Our target is a bacterial transcriptional regulator of the Lrp/AsnC family: MTVQAYILIQTDVGKAADVAKAIAALKGVTQSEDVTGPYDVIVRAEARSVDELGRLVIAEVQALEGISRTLTCPVVHI

Our starting design is a minibinder of 68 residues: MKRPRYVLIPFEAKSPEERARLIKKLKKKAKKMMEENDDVKVEIALEEDPEEGTTLIAFIIRYEEDES

The site covers several target strands and the loop ending at I78. The binder's first strand lays Y6 and L8 across a patch formed by the target's L8, Q31, E33 and I42. Its second strand makes backbone hydrogen bonds to the target's P74 and V76, and carries E43, which reaches the target's Y6 and R44. The binder's helix meets target I78, and its third strand touches target Y6 and L71.

Every structure and every change in binding here is computed, with nothing measured at the bench. Each candidate is made from the best design so far, the incumbent, and substitutions always refer to the binder.

We begin with L8V/E43Q/R62I. Judged against the incumbent, its predicted hold on the target is far looser. No reliable complex emerges, so we can reason only from the old contacts. Binder L8 rests on target L8 and I42, E43 forms a hydrogen bond to target Y6 and a salt bridge with target R44, and R62 just grazes target Q31. Valine has less reach than leucine, and glutamine lacks the charge for a salt bridge. Either might matter, but the three substitutions cannot be separated.

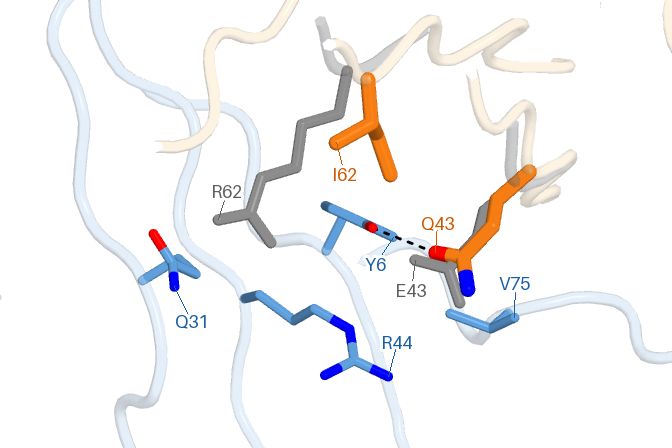
E43Q and R62I are shown with target Y6, Q31, R44 and V75, with old side chains in gray, new ones in orange and target residues in blue. In every panel, a dashed line is a polar contact in that particular model; the description keeps to bonds found in a majority of the models.

For E48D, predicted affinity is similar to the incumbent's. This second-strand position makes no lasting contact with the target as either acid, so shortening it plausibly costs little. Binder K27 picks up a hydrogen bond to the backbone of target H77, without evident benefit, and we keep the starting design.

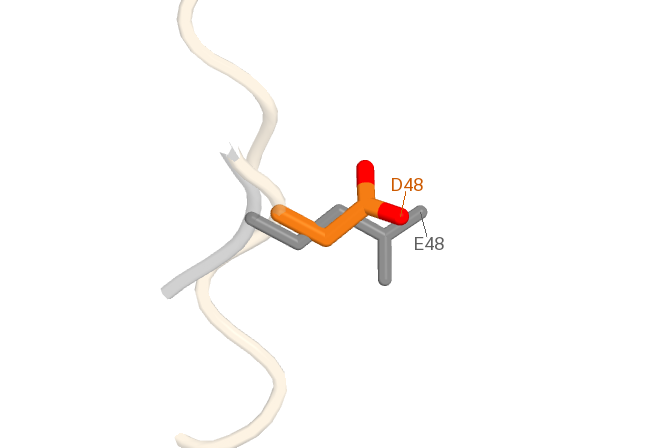
E48D is shown with no target residue near enough to draw.

Next is Y6E, and the computed call is far worse. The binder's tyrosine hydrogen bonds to target Q31 and lies against Q31, E33 and I42, whereas the glutamate version cannot be placed with confidence. We have probably paid twice, by removing a ring from nonpolar I42 and by bringing a negative charge toward the target's E33.

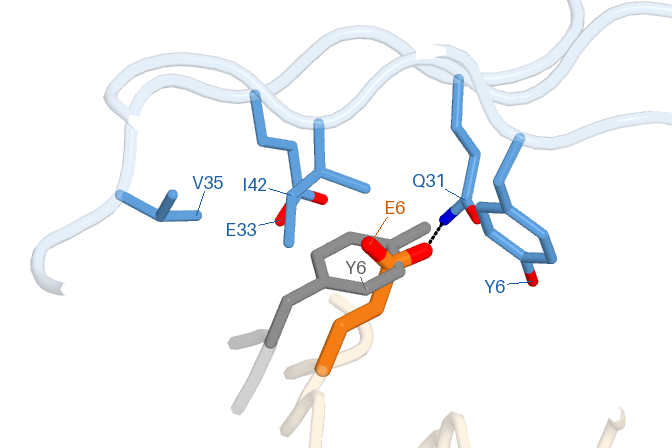
Y6E is shown among target Y6, Q31, E33, V35 and I42.

With E43N/L46W, the modelled hold is looser than the incumbent's, and the binding geometry is uncertain. Asparagine is shorter than glutamate and neutral, so it cannot keep the salt bridge to target R44. Binder L46 bonds through its backbone to target P74 and leans on target V76, where tryptophan may be too bulky. Either substitution could be responsible.

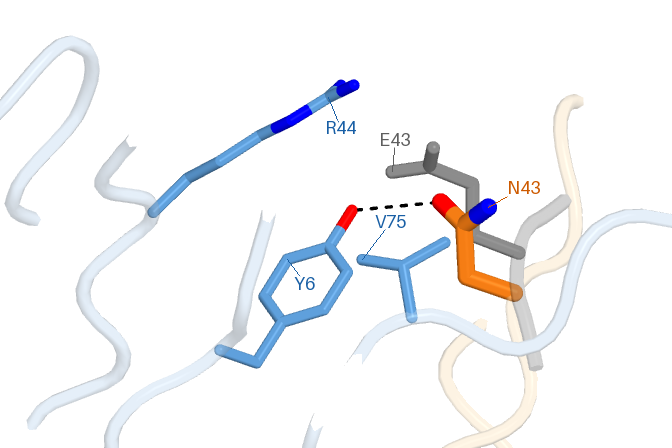
E43N appears beside target Y6, R44 and V75.

Candidate E43K/E47N/I60V has far lower predicted affinity than the incumbent, and no dependable placement. Lysine would set a positive charge beside target R44, which suggests repulsion. But we have also altered E47, which lies against target L71 and C73, and trimmed I60, which touches target Y6, so the blame may be shared.

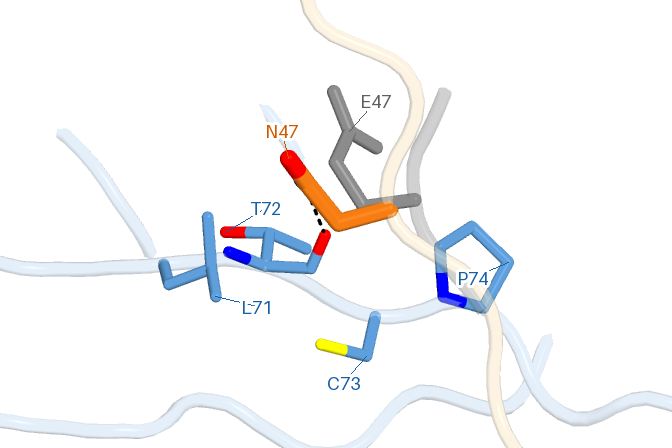
E47N appears beside target L71, T72, C73 and P74.

Now take E47Y, where the computed call is better. On the second strand, glutamate touches target L71 and C73, while tyrosine touches only L71, and binder L56 eases away from that leucine. The contacts alone do not explain the gain, though an aromatic ring may suit a leucine surface better than a carboxylate, which prefers water. E47Y is carried forward in the new incumbent.

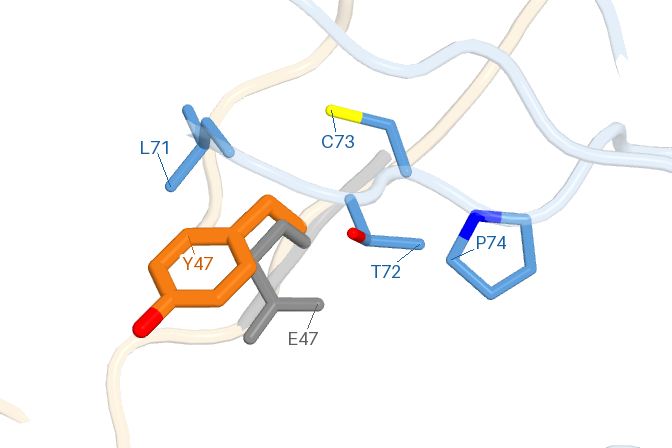
E47Y is drawn with target L71, T72, C73 and P74.

Against this incumbent, E43Y/L46M/L56Y is predicted to hold far more loosely. Y43 still touches target Y6 but gives up both the hydrogen bond to it and the salt bridge to target R44. M46 preserves the leucine's contacts, and Y56, replacing a marginal third-strand contact, finds no stable partner. The binder's first strand even gains backbone hydrogen bonds to target T36, although binder L8 leaves target I42 as I60 reaches it. The missing polar bonds at 43 are the likeliest cost.

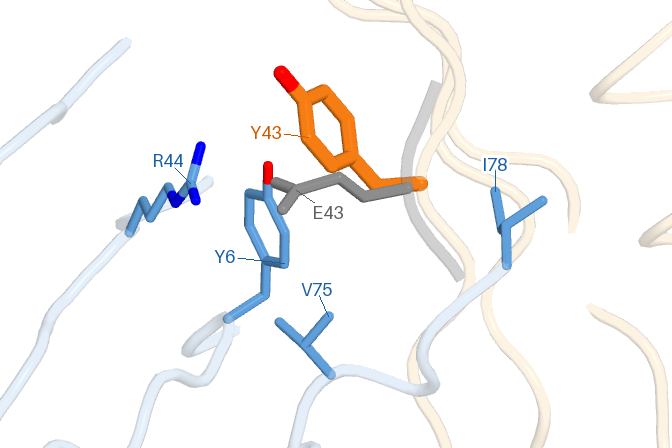
E43Y is drawn with target Y6, R44, V75 and I78.

For A45M/L46F, expected affinity is far lower than the incumbent's. Binder A45 sits against target C73, between the two residues whose backbones pair with target V76 and P74. Larger side chains here could push the paired backbones apart, but without a trustworthy structure that remains an inference.

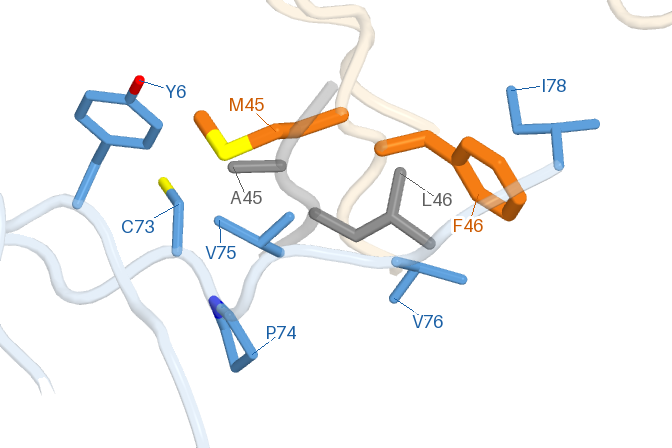
A45M and L46F are shown with target Y6, C73, P74, V75, V76 and I78.

On A45E/L46F, the computed call is far worse, again without a settled complex. Glutamate would force both size and charge into the spot where alanine meets target Y6 and C73. Crowding would fit methionine and glutamate alike, but notice that both candidates also contain L46F, so we cannot single out position 45.

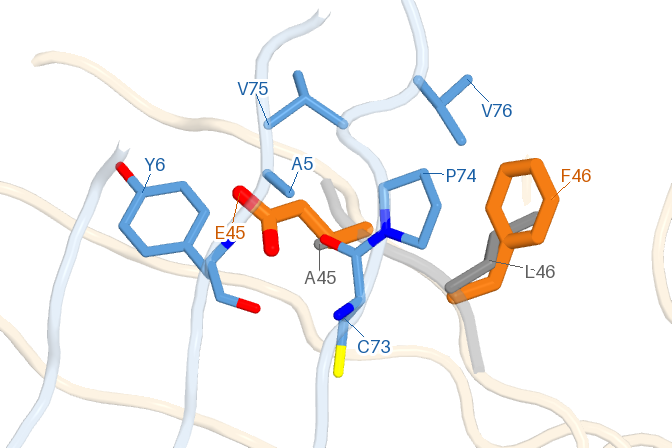
A45E and L46F, laid onto the earlier design's pose, are shown with target A5, Y6, C73, P74, V75 and V76.

Compared with the incumbent, K2Q/E43A/I44R has a far looser predicted hold, and its position on the target is unresolved. Binder K2 has no regular contact to lose. Alanine at 43, however, cannot bond to target Y6 or R44, and arginine at binder position 44 brings a charge to where isoleucine nestles against target V76 and I78. Both are plausible costs.

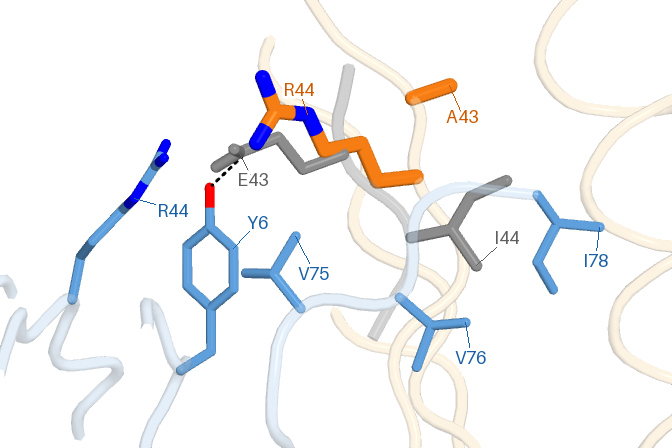
I44R and E43A appear with target Y6, R44, V75, V76 and I78.

Candidate Y6W/I44W comes out lower than the incumbent in predicted affinity. W6 exchanges a hydrogen bond to target Q31 for one to E33, and reaches target Y6 while leaving V35. W44 keeps its backbone bond to target V76 but no longer fits against that residue. At target I78, binder I23 takes over from K31, and binder R62 gains a hydrogen bond to target Y6. The larger rings seem to rearrange the interface without improving the fit.

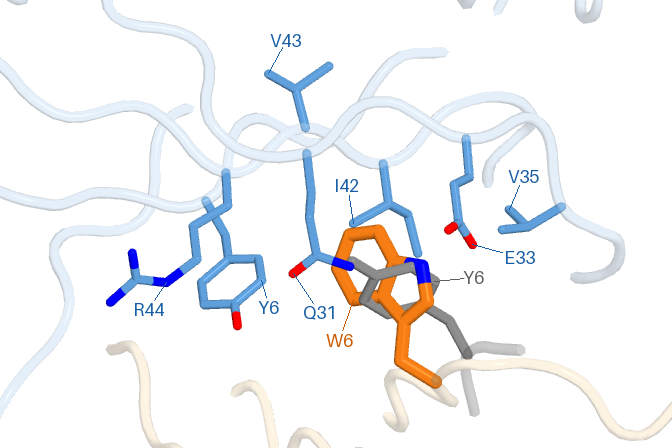
Y6W is drawn among target Y6, Q31, E33, V35, I42, V43 and R44.

For Y6W/Y47E, the computed call is worse. Here W6 extends to target Y6 and R44, but loses V35 and the hydrogen bond to Q31. Position 47 touches target L71 with either side chain. Since restoring glutamate undoes an earlier gain, that alone might account for the result, and the tryptophan's own effect stays uncertain.

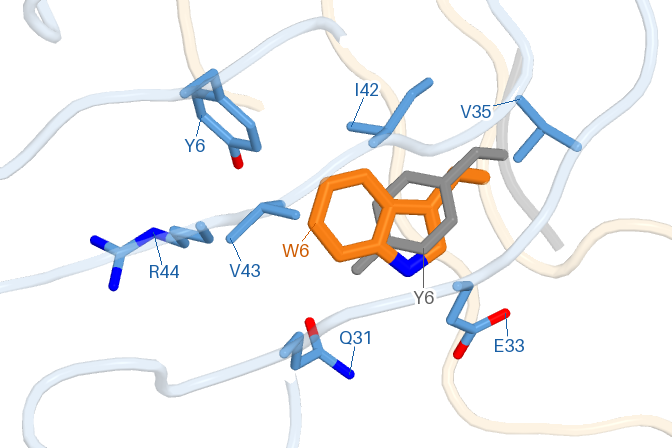
Y6W is shown facing target Y6, Q31, E33, V35, I42, V43 and R44.

With K27P/E43D, the predicted hold is looser than the incumbent's. Aspartate retains the hydrogen bond to target Y6 and the salt bridge to target R44. Proline still touches target I78 but loses the lysine's hydrogen bond to the backbone of target H77. Binder K31 also leaves I78, and I60 replaces binder L8 at target I42. Proline may well distort the helix, though the shorter acid could contribute too.

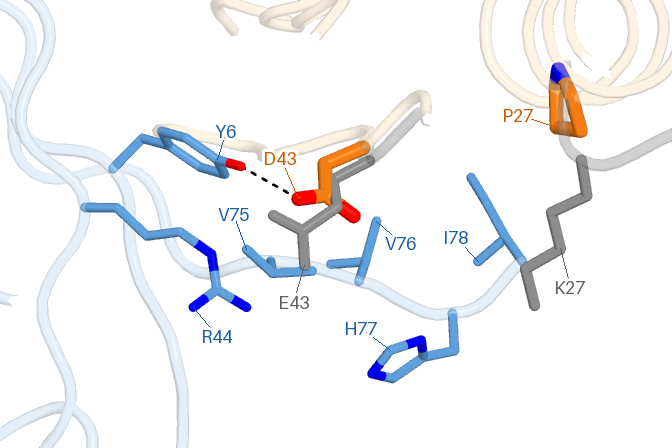
E43D and K27P are shown with target Y6, R44, V75, V76, H77 and I78.

For K31R/L46T, predicted affinity is higher than the incumbent's. On the helix, arginine meets target I78 just as lysine does. T46 keeps the backbone bond to target P74 and gives up the leucine's contact with target V76. No added contact explains the gain. Threonine favors strands and may steady this edge, but we cannot divide the credit. Both substitutions join E47Y in the incumbent.

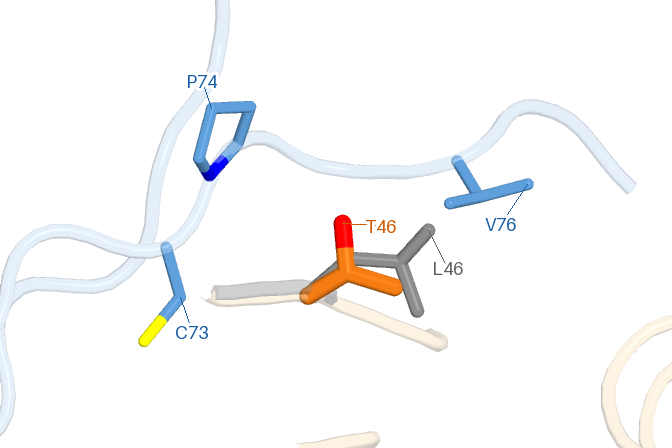
L46T appears beside target C73, P74 and V76.

Now consider P4T/Y6F/I44V, where the computed call is better. Proline at 4 only brushes target E33, while threonine settles against Q31 and E33. F6 loses the hydrogen bond to target Q31, yet its ring contacts target Y6, Q31, E33 and I42. V44 keeps the backbone bond to target V76 while shedding side-chain contacts with V76 and I78.

Elsewhere, binder R3 gains a salt bridge to target E33, K27 reaches target V76, and E43 reaches target V75. Removing proline may let the first strand lie more closely along the target, although no substitution is tested alone. All three are carried forward.

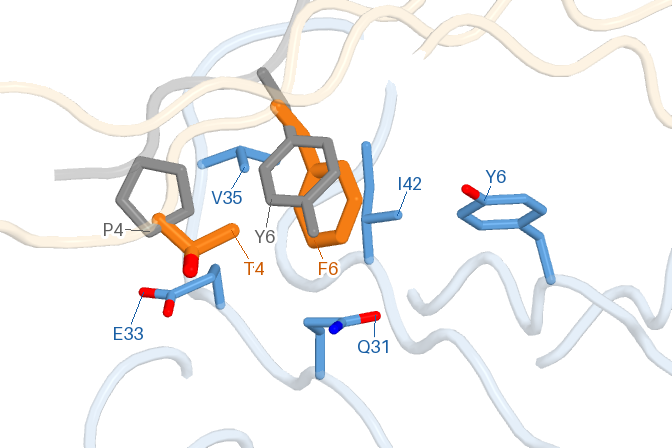
Y6F and P4T are drawn with target Y6, Q31, E33, V35 and I42.

Judged against that incumbent, A30I/V42R/A45T has a far looser modelled hold, and no convincing bound arrangement. Binder A30, on the helix, and V42, on the second strand, only skim target I78, so added bulk or charge there might disturb the binder's own fold. Threonine also enlarges the alanine facing target C73, which fits our suspicion of crowding without proving it.

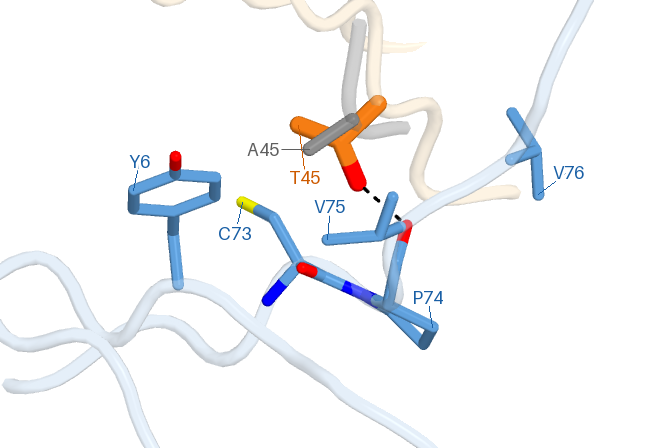
A45T is shown with target Y6, C73, P74, V75 and V76.

Candidate K2L has far lower predicted affinity than the incumbent. The lysine has no persistent target contact, and leucine scarcely reaches target E33, but the neighbors shift. Binder T4 gains hydrogen bonds to target E33 and a contact with I42, while R3 loses a salt bridge to target D34 and F6 loses target Y6 and Q31. A residue outside the interface can apparently influence how its whole strand sits.

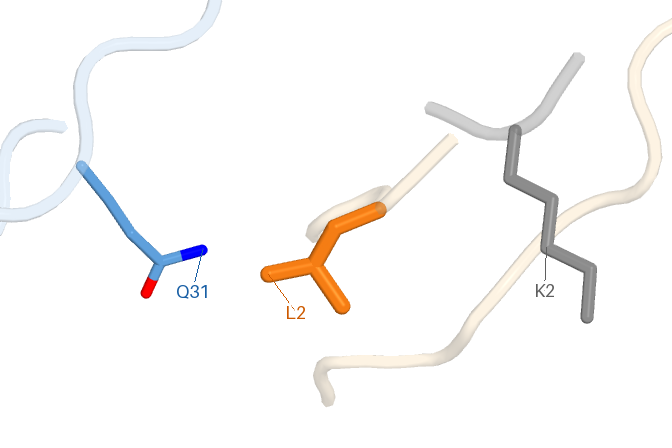
K2L is shown near target Q31, with the old binder laid onto the new pose.

For I23M/E43K, the computed call is far worse, with no credible complex to inspect. Binder I23, on the helix, has only a glancing contact with target V76. E43 touches target Y6 and V75, hydrogen bonds to that tyrosine and pairs with target R44, so reversing its charge is the more likely cause.

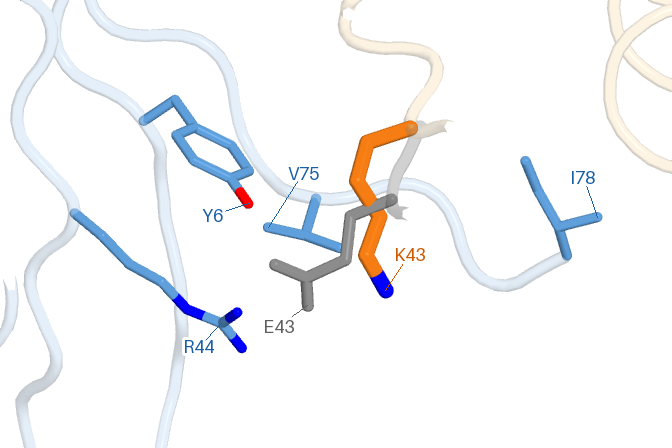
E43K is drawn beside target Y6, R44, V75 and I78.

The best design overall therefore carries P4T/Y6F/K31R/I44V/L46T/E47Y, and is predicted to bind far better than the start. Here is its sequence: MKRTRFVLIPFEAKSPEERARLIKKLKKKARKMMEENDDVKVEVATYEDPEEGTTLIAFIIRYEEDES

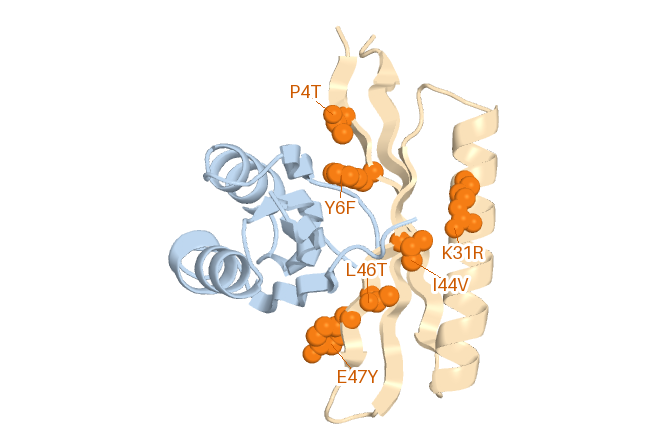
The whole final complex shows the target in pale blue and the binder in pale orange, with side chains that differ from the start as orange spheres.

So what does this target want from a binder? On the first strand, the predictions favor an aromatic ring at 6, with phenylalanine in the best design, and retain leucine at 8 against target L8 and I42. Threonine at 4 meets target Q31 and E33, and arginine at 3 pairs with target E33 and D34. On the second strand, they favor an acid at 43 for target Y6 and R44. Every candidate that replaces this glutamate fares worse, though always with other substitutions present. Positions 44 and 46 work through their backbones, where compact valine and threonine suffice, with a small alanine between them and tyrosine at 47 against target L71. From the helix, the long side chains of K27 and R31 reach the target's loop around I78.

The predictions argue against glutamate at binder position 6 and leucine at 2, each harmful on its own. More tentatively, they advise avoiding a neutral or positive residue at 43, anything larger than alanine at 45, bulky replacements at 44 and 46, and proline in the helix.